# A nanobody on the strands of a Penicillium DUF124 protein

The starting design was a nanobody modelled against a DUF124 domain-containing protein from Penicillium, possibly a single domain of the full protein. All structures and changes in binding described here were computed, and none was confirmed by experiment.

Target sequence: MPQGTGTLTSDKGRVLGQFEVEGAQYIFVGNLTGFGQSFSIPNADVTYDAADQLHKESEGFEELPMEKDQIELRLKNGVAITGGFDMPFSDSEVKKGTIVGGGGKWLKL

Starting nanobody: QVQLQESGGGLVQAGGSLRLSCAVSGIGRSPEDSYWYRQAPGKQRELVAIITFFGKRPYADSAKGRFTISRDNTKNTVYLQMDNLKPEDTAVYYCNAEYFGSDYWGQGTQVTVSS

This is the structural model for those sequences.
Amino acid sequence: MPQGTGTLTSDKGRVLGQFEVEGAQYIFVGNLTGFGQSFSIPNADVTYDAADQLHKESEGFEELPMEKDQIELRLKNGVAITGGFDMPFSDSEVKKGTIVGGGGKWLKL
Amino acid sequence: QVQLQESGGGLVQAGGSLRLSCAVSGIGRSPEDSYWYRQAPGKQRELVAIITFFGKRPYADSAKGRFTISRDNTKNTVYLQMDNLKPEDTAVYYCNAEYFGSDYWGQGTQVTVSS
Repeated sequence: MPQGTGTLTSDKGRVLGQFEVEGAQYIFVGNLTGFGQSFSIPNADVTYDAADQLHKESEGFEELPMEKDQIELRLKNGVAITGGFDMPFSDSEVKKGTIVGGGGKWLKL
Repeated sequence: QVQLQESGGGLVQAGGSLRLSCAVSGIGRSPEDSYWYRQAPGKQRELVAIITFFGKRPYADSAKGRFTISRDNTKNTVYLQMDNLKPEDTAVYYCNAEYFGSDYWGQGTQVTVSS
């Protein structure tokens, strides 16, 4: 599968991703629902079938369980953003069964 | 209603500087994200810089090190400081702002860089 690399951060439920994809810079802007704590993912990956899936129309996330040490954000068009948190959360910060949703869009720089 | 107005464009010699402003009227709050785009004659409009809700400032490779996006929330104005301008920076520059999922665009300001 084609893959891009970069970073993902969240603050107050707003998500910013910065990725290199096929030699170009792509920015993901979006939001999370179900989890509002801030995080940083210094080594994030984006996977896709075709680069035109990284488009400026908004796409929703599949609602997925949240883990304490990593995140998977799967857009409904099949694009996935994955990576490990810089600092894993504790059990009190991420309760078992916490479900994350939301969505976002891509901007090519 | 919500209106964006760019200013600060003009004719400048290569190596010079310009500061573009994007004033927002018709709403009393700051945008979620703000953007500068540009469009040269005969080319597709391209994104130049972003300032996000929490202050991150990604730049296109062509702008890194020369352009700086900033925001003054007390004036509800977004700026693009453009230094070391080159003839290839000649374009109409547009600001774009996002408010609660809706996009708003300015009319554009012409920047012309002579050699």

Residues are numbered sequentially along each chain, not by an antibody scheme.

The nanobody sat on a surface made mostly of strands. In CDR2, I50, T52, F53, F54, K56 and P58 covered a patch formed by target D11, R14, L16, Q18 and I27, while the backbone of Y59 hydrogen-bonded to target Q25. Y35 in CDR1 and the framework residues L47 and A60 lay against target L107 or L109. Salt bridges joined D33 to target R14 and E98 to target K105. Each variant was made from the running best, initially this design.

## Contacts with the target's basic residues and I27

F53L replaced a CDR2 phenylalanine that rested on target R14. In silico, the variant's affinity was on par with the running best, which stayed in place. Leucine only grazed R14, suggesting that the ring's contact with the arginine contributed little.

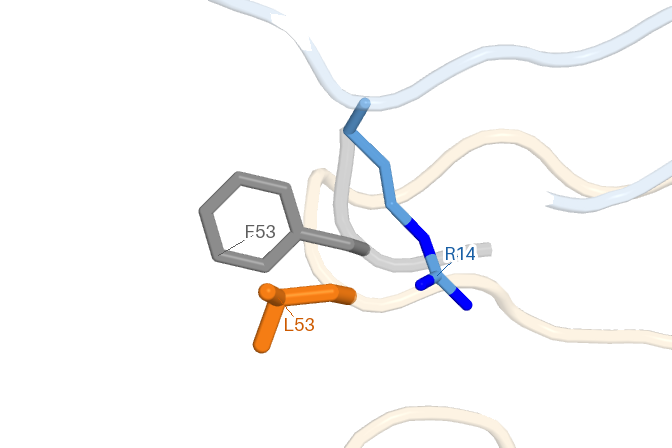
F53L beside target R14, with the old side chain in gray, the new one in orange and the target in blue. Here and below, any dashes link polar atoms that lie close in one sampled model; some don't hold up in repeat predictions, and the text doesn't count them.

E98D shortened the CDR3 glutamate that paired with target K105. One would expect this variant to bind about as tightly as the running best, and it was not kept. Aspartate, one methylene shorter, made no lasting target contact, while the binder's F54 picked up target S10. This salt bridge seemed dispensable, as exposed ion pairs often are when water competes for them.

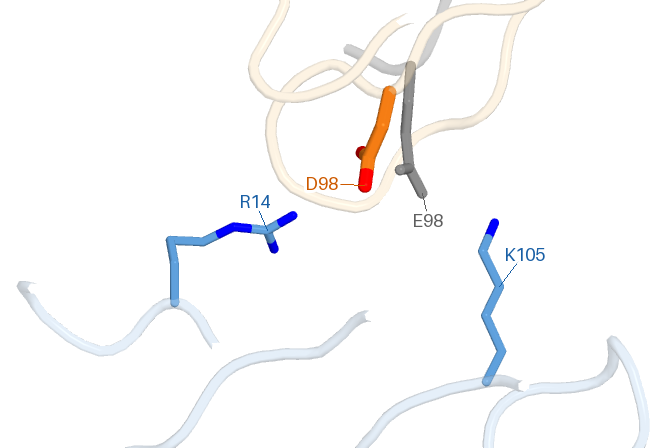
E98D with target R14 and K105.

I50V/E98D combined that shortening with a smaller side chain at CDR2 position 50, where isoleucine lay on target I27. When the pair was introduced, predicted binding was essentially unchanged, and neither was retained. Valine still met I27, D98 only brushed K105, and F54 again reached S10. A branched hydrophobic residue could apparently lose a carbon here and do the same job.

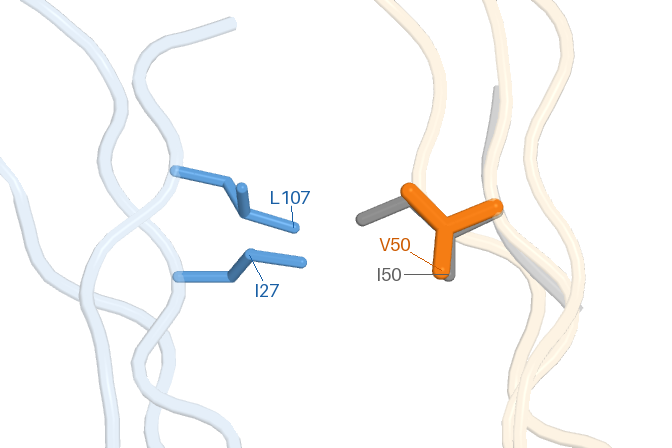
I50V with target I27 and L107.

## CDR2 across the target's strands

F54N put a small amide in place of the ring that covered target D11, R14 and L16. In silico, affinity matched the running best, which remained the starting design. Asparagine made only glancing contact with target T9, D11 and L16, so the phenylalanine's broad coverage was probably worth less than it looked.

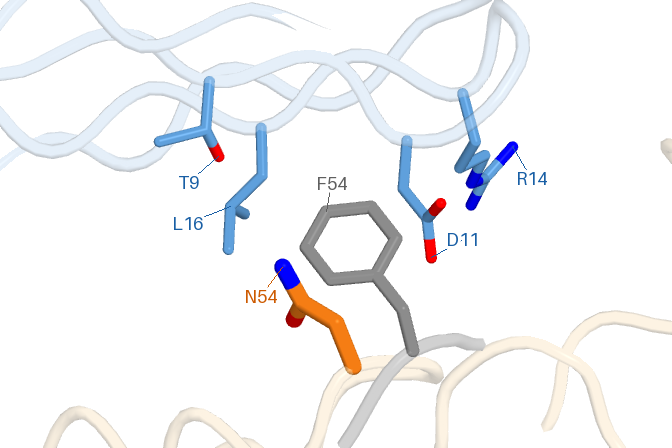
F54N among target T9, D11, R14 and L16.

T52A/P58L changed a threonine that touched target L16 and a proline that lay on target Q18 and I27. One would expect binding as tight as that of the running best, and the pair was set aside. Alanine scarcely reached L16, whereas leucine added L16 to the proline's contacts. The Y59 backbone lost its hydrogen bond to target Q25. Gains and losses may have cancelled.

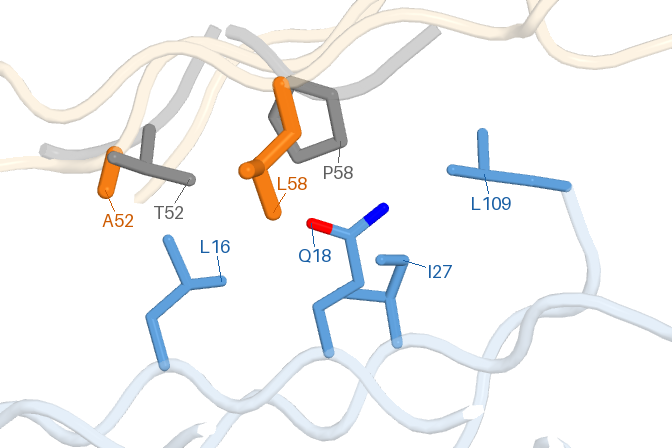
T52A/P58L with target L16, Q18, I27 and L109.

I50Y/F54Q placed a large aromatic residue where isoleucine met target I27, and an amide where phenylalanine met target D11, R14 and L16. With both introduced, predicted binding was greatly weakened, and the variant was discarded. No reliable pose emerged. Since position 54 had accepted a similar amide, crowding by Y50 was the likelier cause, although neither substitution was tested alone.

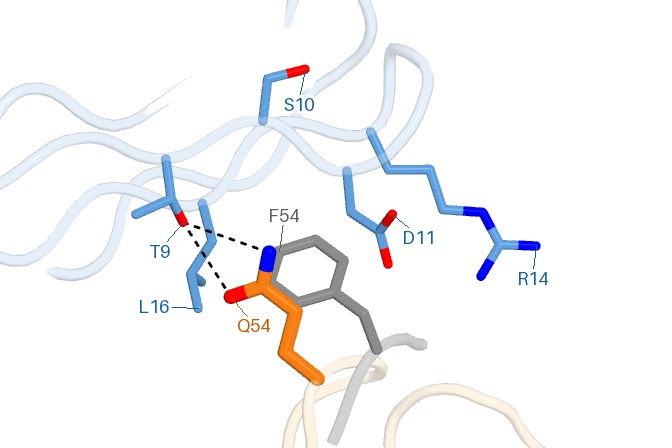
F54Q with target T9, S10, D11, R14 and L16.

F54L exchanged the same ring on target D11, R14 and L16 for an aliphatic side chain. In silico, affinity was level with the running best, and nothing was carried forward. Leucine settled on target T9, D11 and L16, and the neighbouring F53 gained target V15 and L16. The loop appeared able to redistribute its contacts without net benefit.

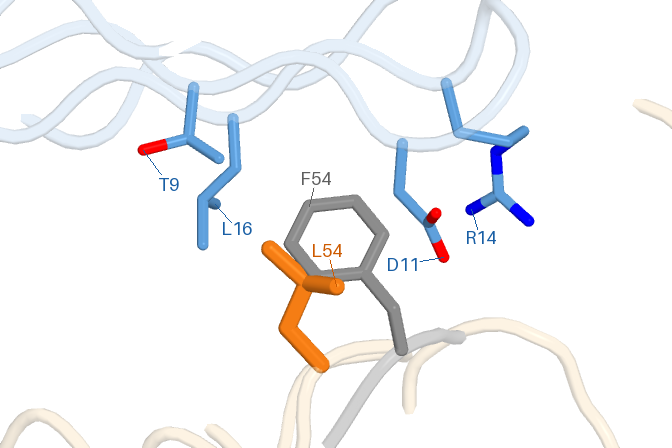
F54L with target T9, D11, R14 and L16.

P58N made the residue over target Q18 and I27 polar. One would expect this variant to bind far more weakly than the running best, and it was dropped. The complex could not be modelled with confidence. Leucine had been tolerated here alongside T52A, so the trouble probably lay less in losing proline's rigidity than in pressing an amide against the nonpolar I27.

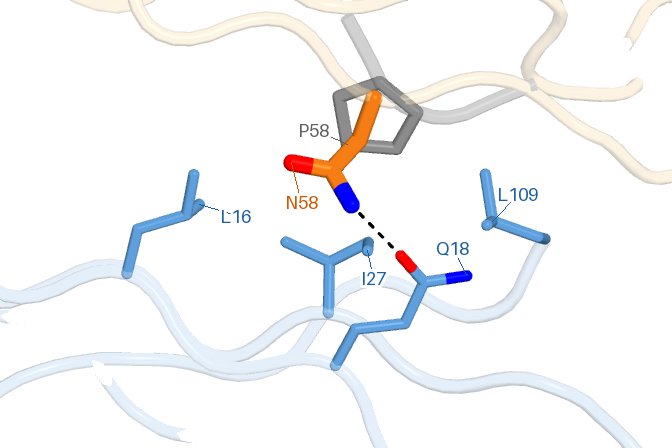
P58N with target L16, Q18, I27 and L109.

Y59W enlarged a residue whose contact with target Q25 ran through its backbone. When it was introduced, computed binding fell sharply, and the tyrosine was kept. No dependable pose was found, so contacts could not explain the loss. The bulkier indole may have disturbed this stretch of the nanobody or its approach to the target.

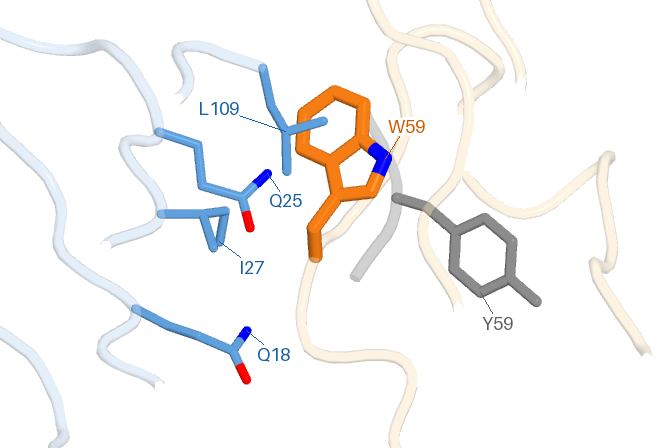
Y59W laid onto the earlier design's pose, with target Q18, Q25, I27 and L109.

F54G/P58I removed the side chain on target D11, R14 and L16 and replaced the proline on target Q18 and I27. In silico, affinity was comparable to the running best, and the pair was not adopted. Glycine held no steady contact, while isoleucine spanned target L16, Q18 and I27. Better packing at 58 may have offset a loss at 54, or both effects may have been small.

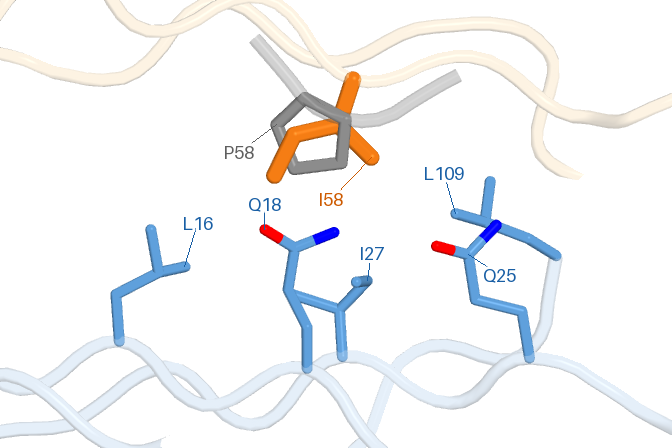
P58I with target L16, Q18, Q25, I27 and L109.

T52A/P58I paired that isoleucine, in place of the proline on target Q18 and I27, with a trimming of the threonine on target L16. One would expect this variant to bind more tightly, and it became the running best. I58 covered L16, Q18 and I27, while A52 hardly touched L16. F54 shifted from target R14 to T9, and A60 left target L109. T52A/P58L had brought no gain, so isoleucine's β-branched shape, well suited to strands, plausibly fitted better than leucine's. Whether it needed A52 remained unknown.

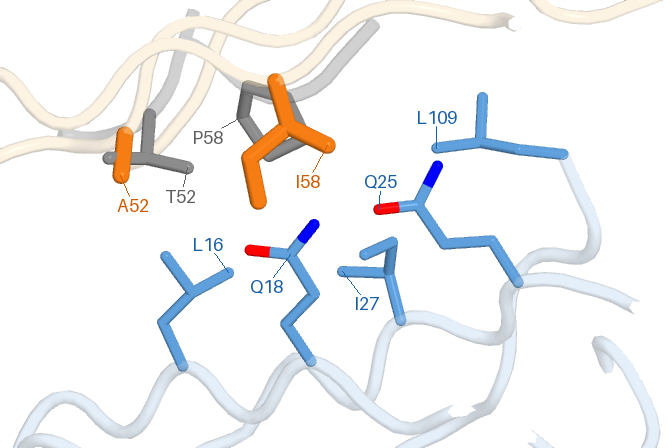
T52A/P58I with target L16, Q18, Q25, I27 and L109.

K56Y replaced a CDR2 lysine that leaned on target L16. When it was introduced into the new running best, predicted binding was weakened, and it was rejected. Tyrosine still touched L16, but F54 lost target T9 and I58 lost target Q18. The rigid ring may have displaced neighbours that the flexible lysine accommodated.

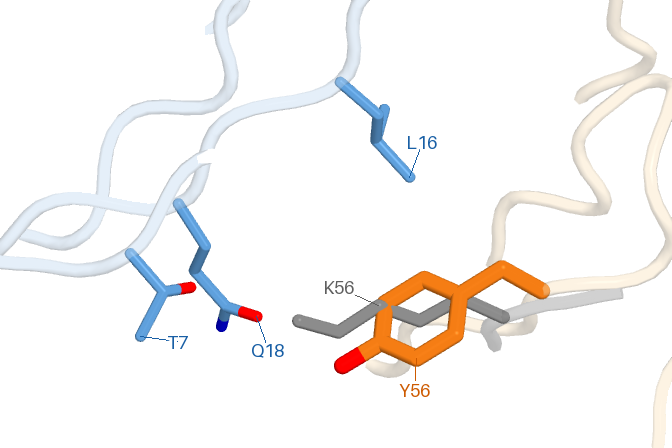
K56Y with target T7, L16 and Q18.

## CDR1 and the region around target D11 and R14

Y35S removed the CDR1 ring that lay on target L107. In silico, affinity declined steeply relative to the running best, which was retained. Serine made no persistent contact, and the losses spread: I50 left target I27 and F54 left target L16. The tyrosine probably both covered the leucine and helped seat CDR2.

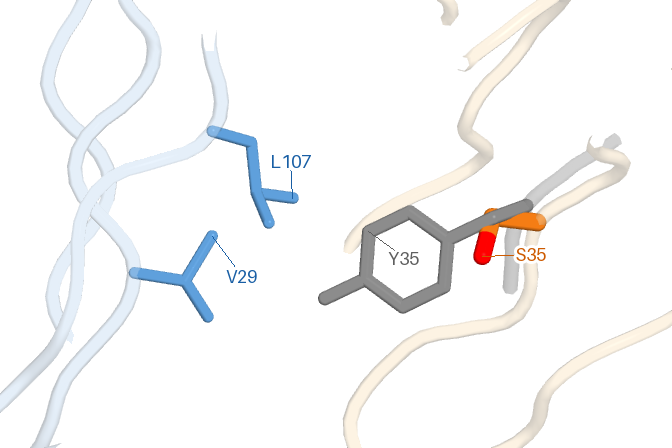
Y35S with target V29 and L107.

E32L/E98D altered two glutamates. In the running best, E32 of CDR1 lay against target R14 and formed a salt bridge with it, while E98 only skimmed target K105. One would expect the variant to bind just as tightly, and it was not taken further. L32 grazed R14 and D98 grazed target V29. F53 took over target D11 from F54, and both K56 and I58 lost target L16. These contacts did not explain why the prediction held up.

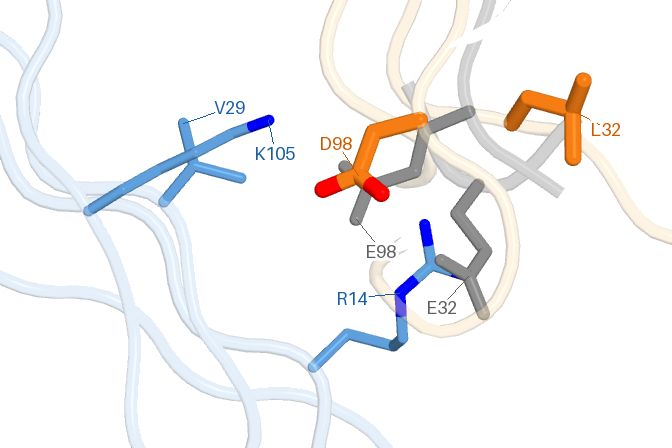
E32L/E98D with target R14, V29 and K105.

F54K put a positive charge where phenylalanine now touched target T9, D11 and L16. When it was introduced, predicted binding improved, and the variant became the running best. Lysine lay against D11 and formed a salt bridge with it, while F53 gained target T9, S10 and D11. Neutral replacements had brought no gain in the starting design, so a charge complementary to the aspartate was a likely reason, perhaps helped by the new F53 contacts.

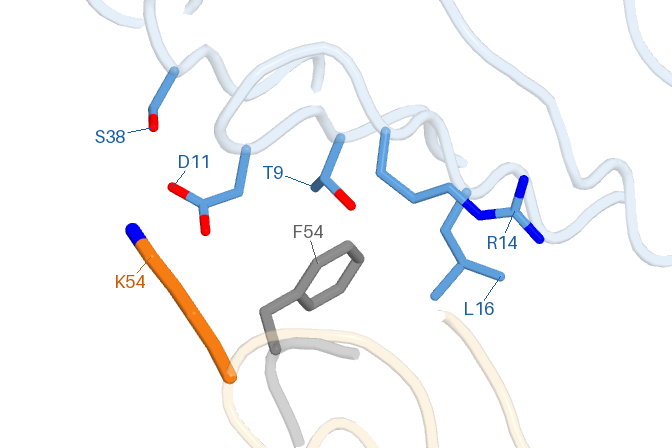
F54K with target T9, D11, R14, L16 and S38.

E32L, this time alone, removed the glutamate that packed and paired with target R14. In silico, affinity dropped far below the running best, and the glutamate stayed. Leucine found no stable contact, and F53 lost target T9, S10 and V15, although K56 gained a hydrogen bond to target Q18. The same substitution had been tolerated with E98D and before F54K. The value of E32 therefore seemed to depend on context, perhaps because it supported the new arrangement of F53.

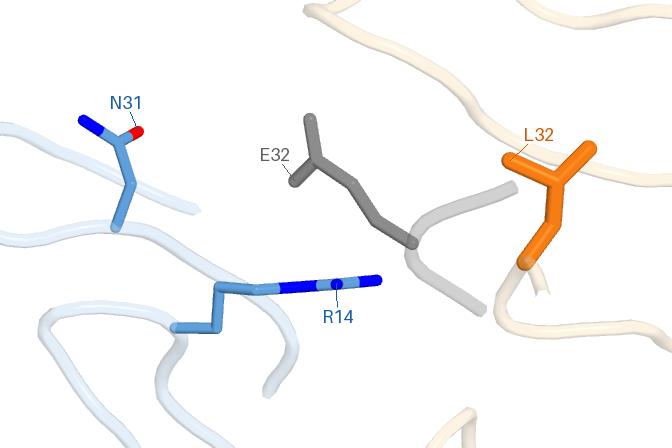
E32L with target R14 and N31.

D33E lengthened the adjacent CDR1 acid, which also formed a salt bridge with target R14. One would expect tighter binding than with the running best, and the substitution was carried forward. Glutamate kept the bridge and also packed against target V29. The Y59 backbone regained its hydrogen bond to target Q25, while F53 lost target V15. The extra methylene probably supplied nonpolar contact without sacrificing the charge pair.

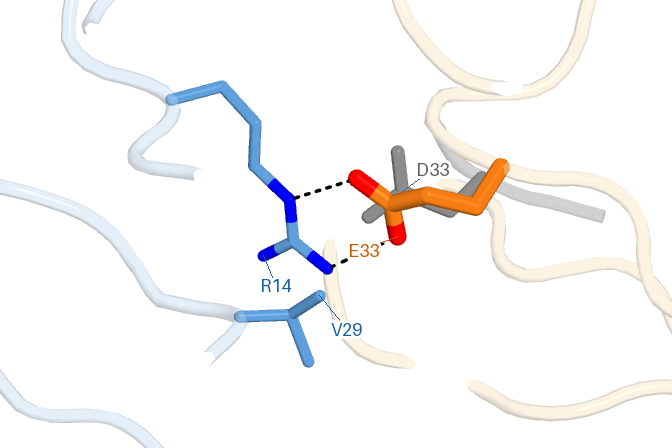
D33E with target R14 and V29.

## The flanks of CDR2 and the acidic side of CDR3

I50S placed a small polar residue where isoleucine met target I27. When it was introduced, predicted binding was severely weakened, and it was not kept. The variant had no convincing pose. Together with the earlier tolerance of valine, this suggested that I27 needed a nonpolar partner of moderate size.

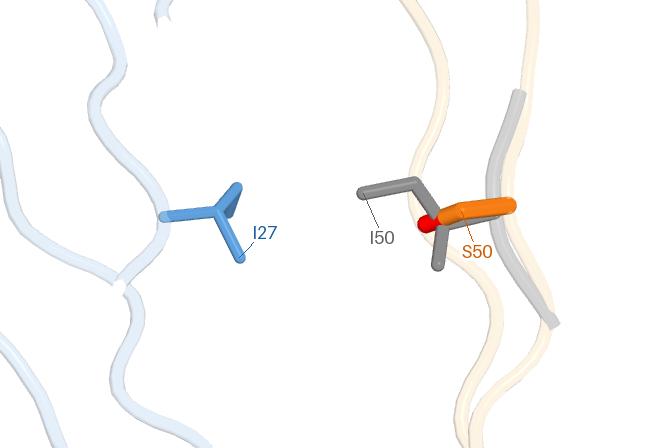
I50S laid onto the earlier design's pose, with target I27.

Y59H/D103E changed the residue whose backbone bonded to target Q25 and the CDR3 aspartate that paired with target K105. In silico, affinity was on par with the running best, which was left as it was. Both interactions survived. Histidine, unlike tryptophan, was no larger than the tyrosine it replaced, and the longer acid kept its charge, which may explain the tolerance.

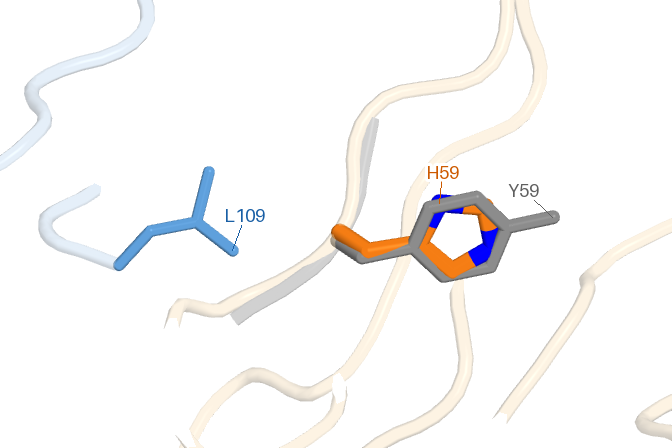
Y59H with target L109.

## What the target asks of a binder

The best design overall carried D33E/T52A/F54K/P58I. It was predicted to bind far better than the start, with a confidently modelled interface.

Final nanobody: QVQLQESGGGLVQAGGSLRLSCAVSGIGRSPEESYWYRQAPGKQRELVAIIAFKGKRIYADSAKGRFTISRDNTKNTVYLQMDNLKPEDTAVYYCNAEYFGSDYWGQGTQVTVSS

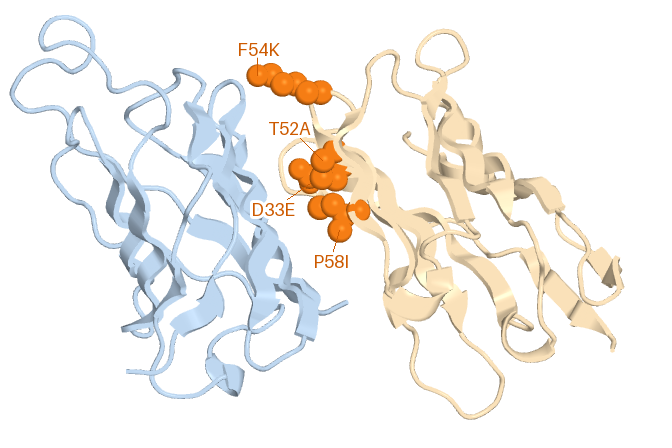
The whole final complex, with the target in pale blue, the binder in pale orange and the side chains that differ from the start as orange spheres.

The predictions favored nonpolar cover for the target's exposed L16, I27 and L107. On the binder, that meant a compact branched residue at 50, isoleucine at 58, gained together with alanine at 52, and tyrosine at 35. Framework L47, never varied, also covered target L107 and L109.

Around this core, they favored complementary charge. Binder E32 and E33 both paired with target R14, and E33 also reached target V29. Lysine was preferred at 54 beside target D11, although the final model showed packing there without the salt bridge. Binder E98 paired with target R14 and K105, and D103 with K105, but swapping one acid for the other at these CDR3 positions made little apparent difference.

The predictions disfavored small polar residues at binder positions 35, 50 and 58, added aromatic bulk at 56, 59 and probably 50, and replacing E32 with leucine once K54 was present.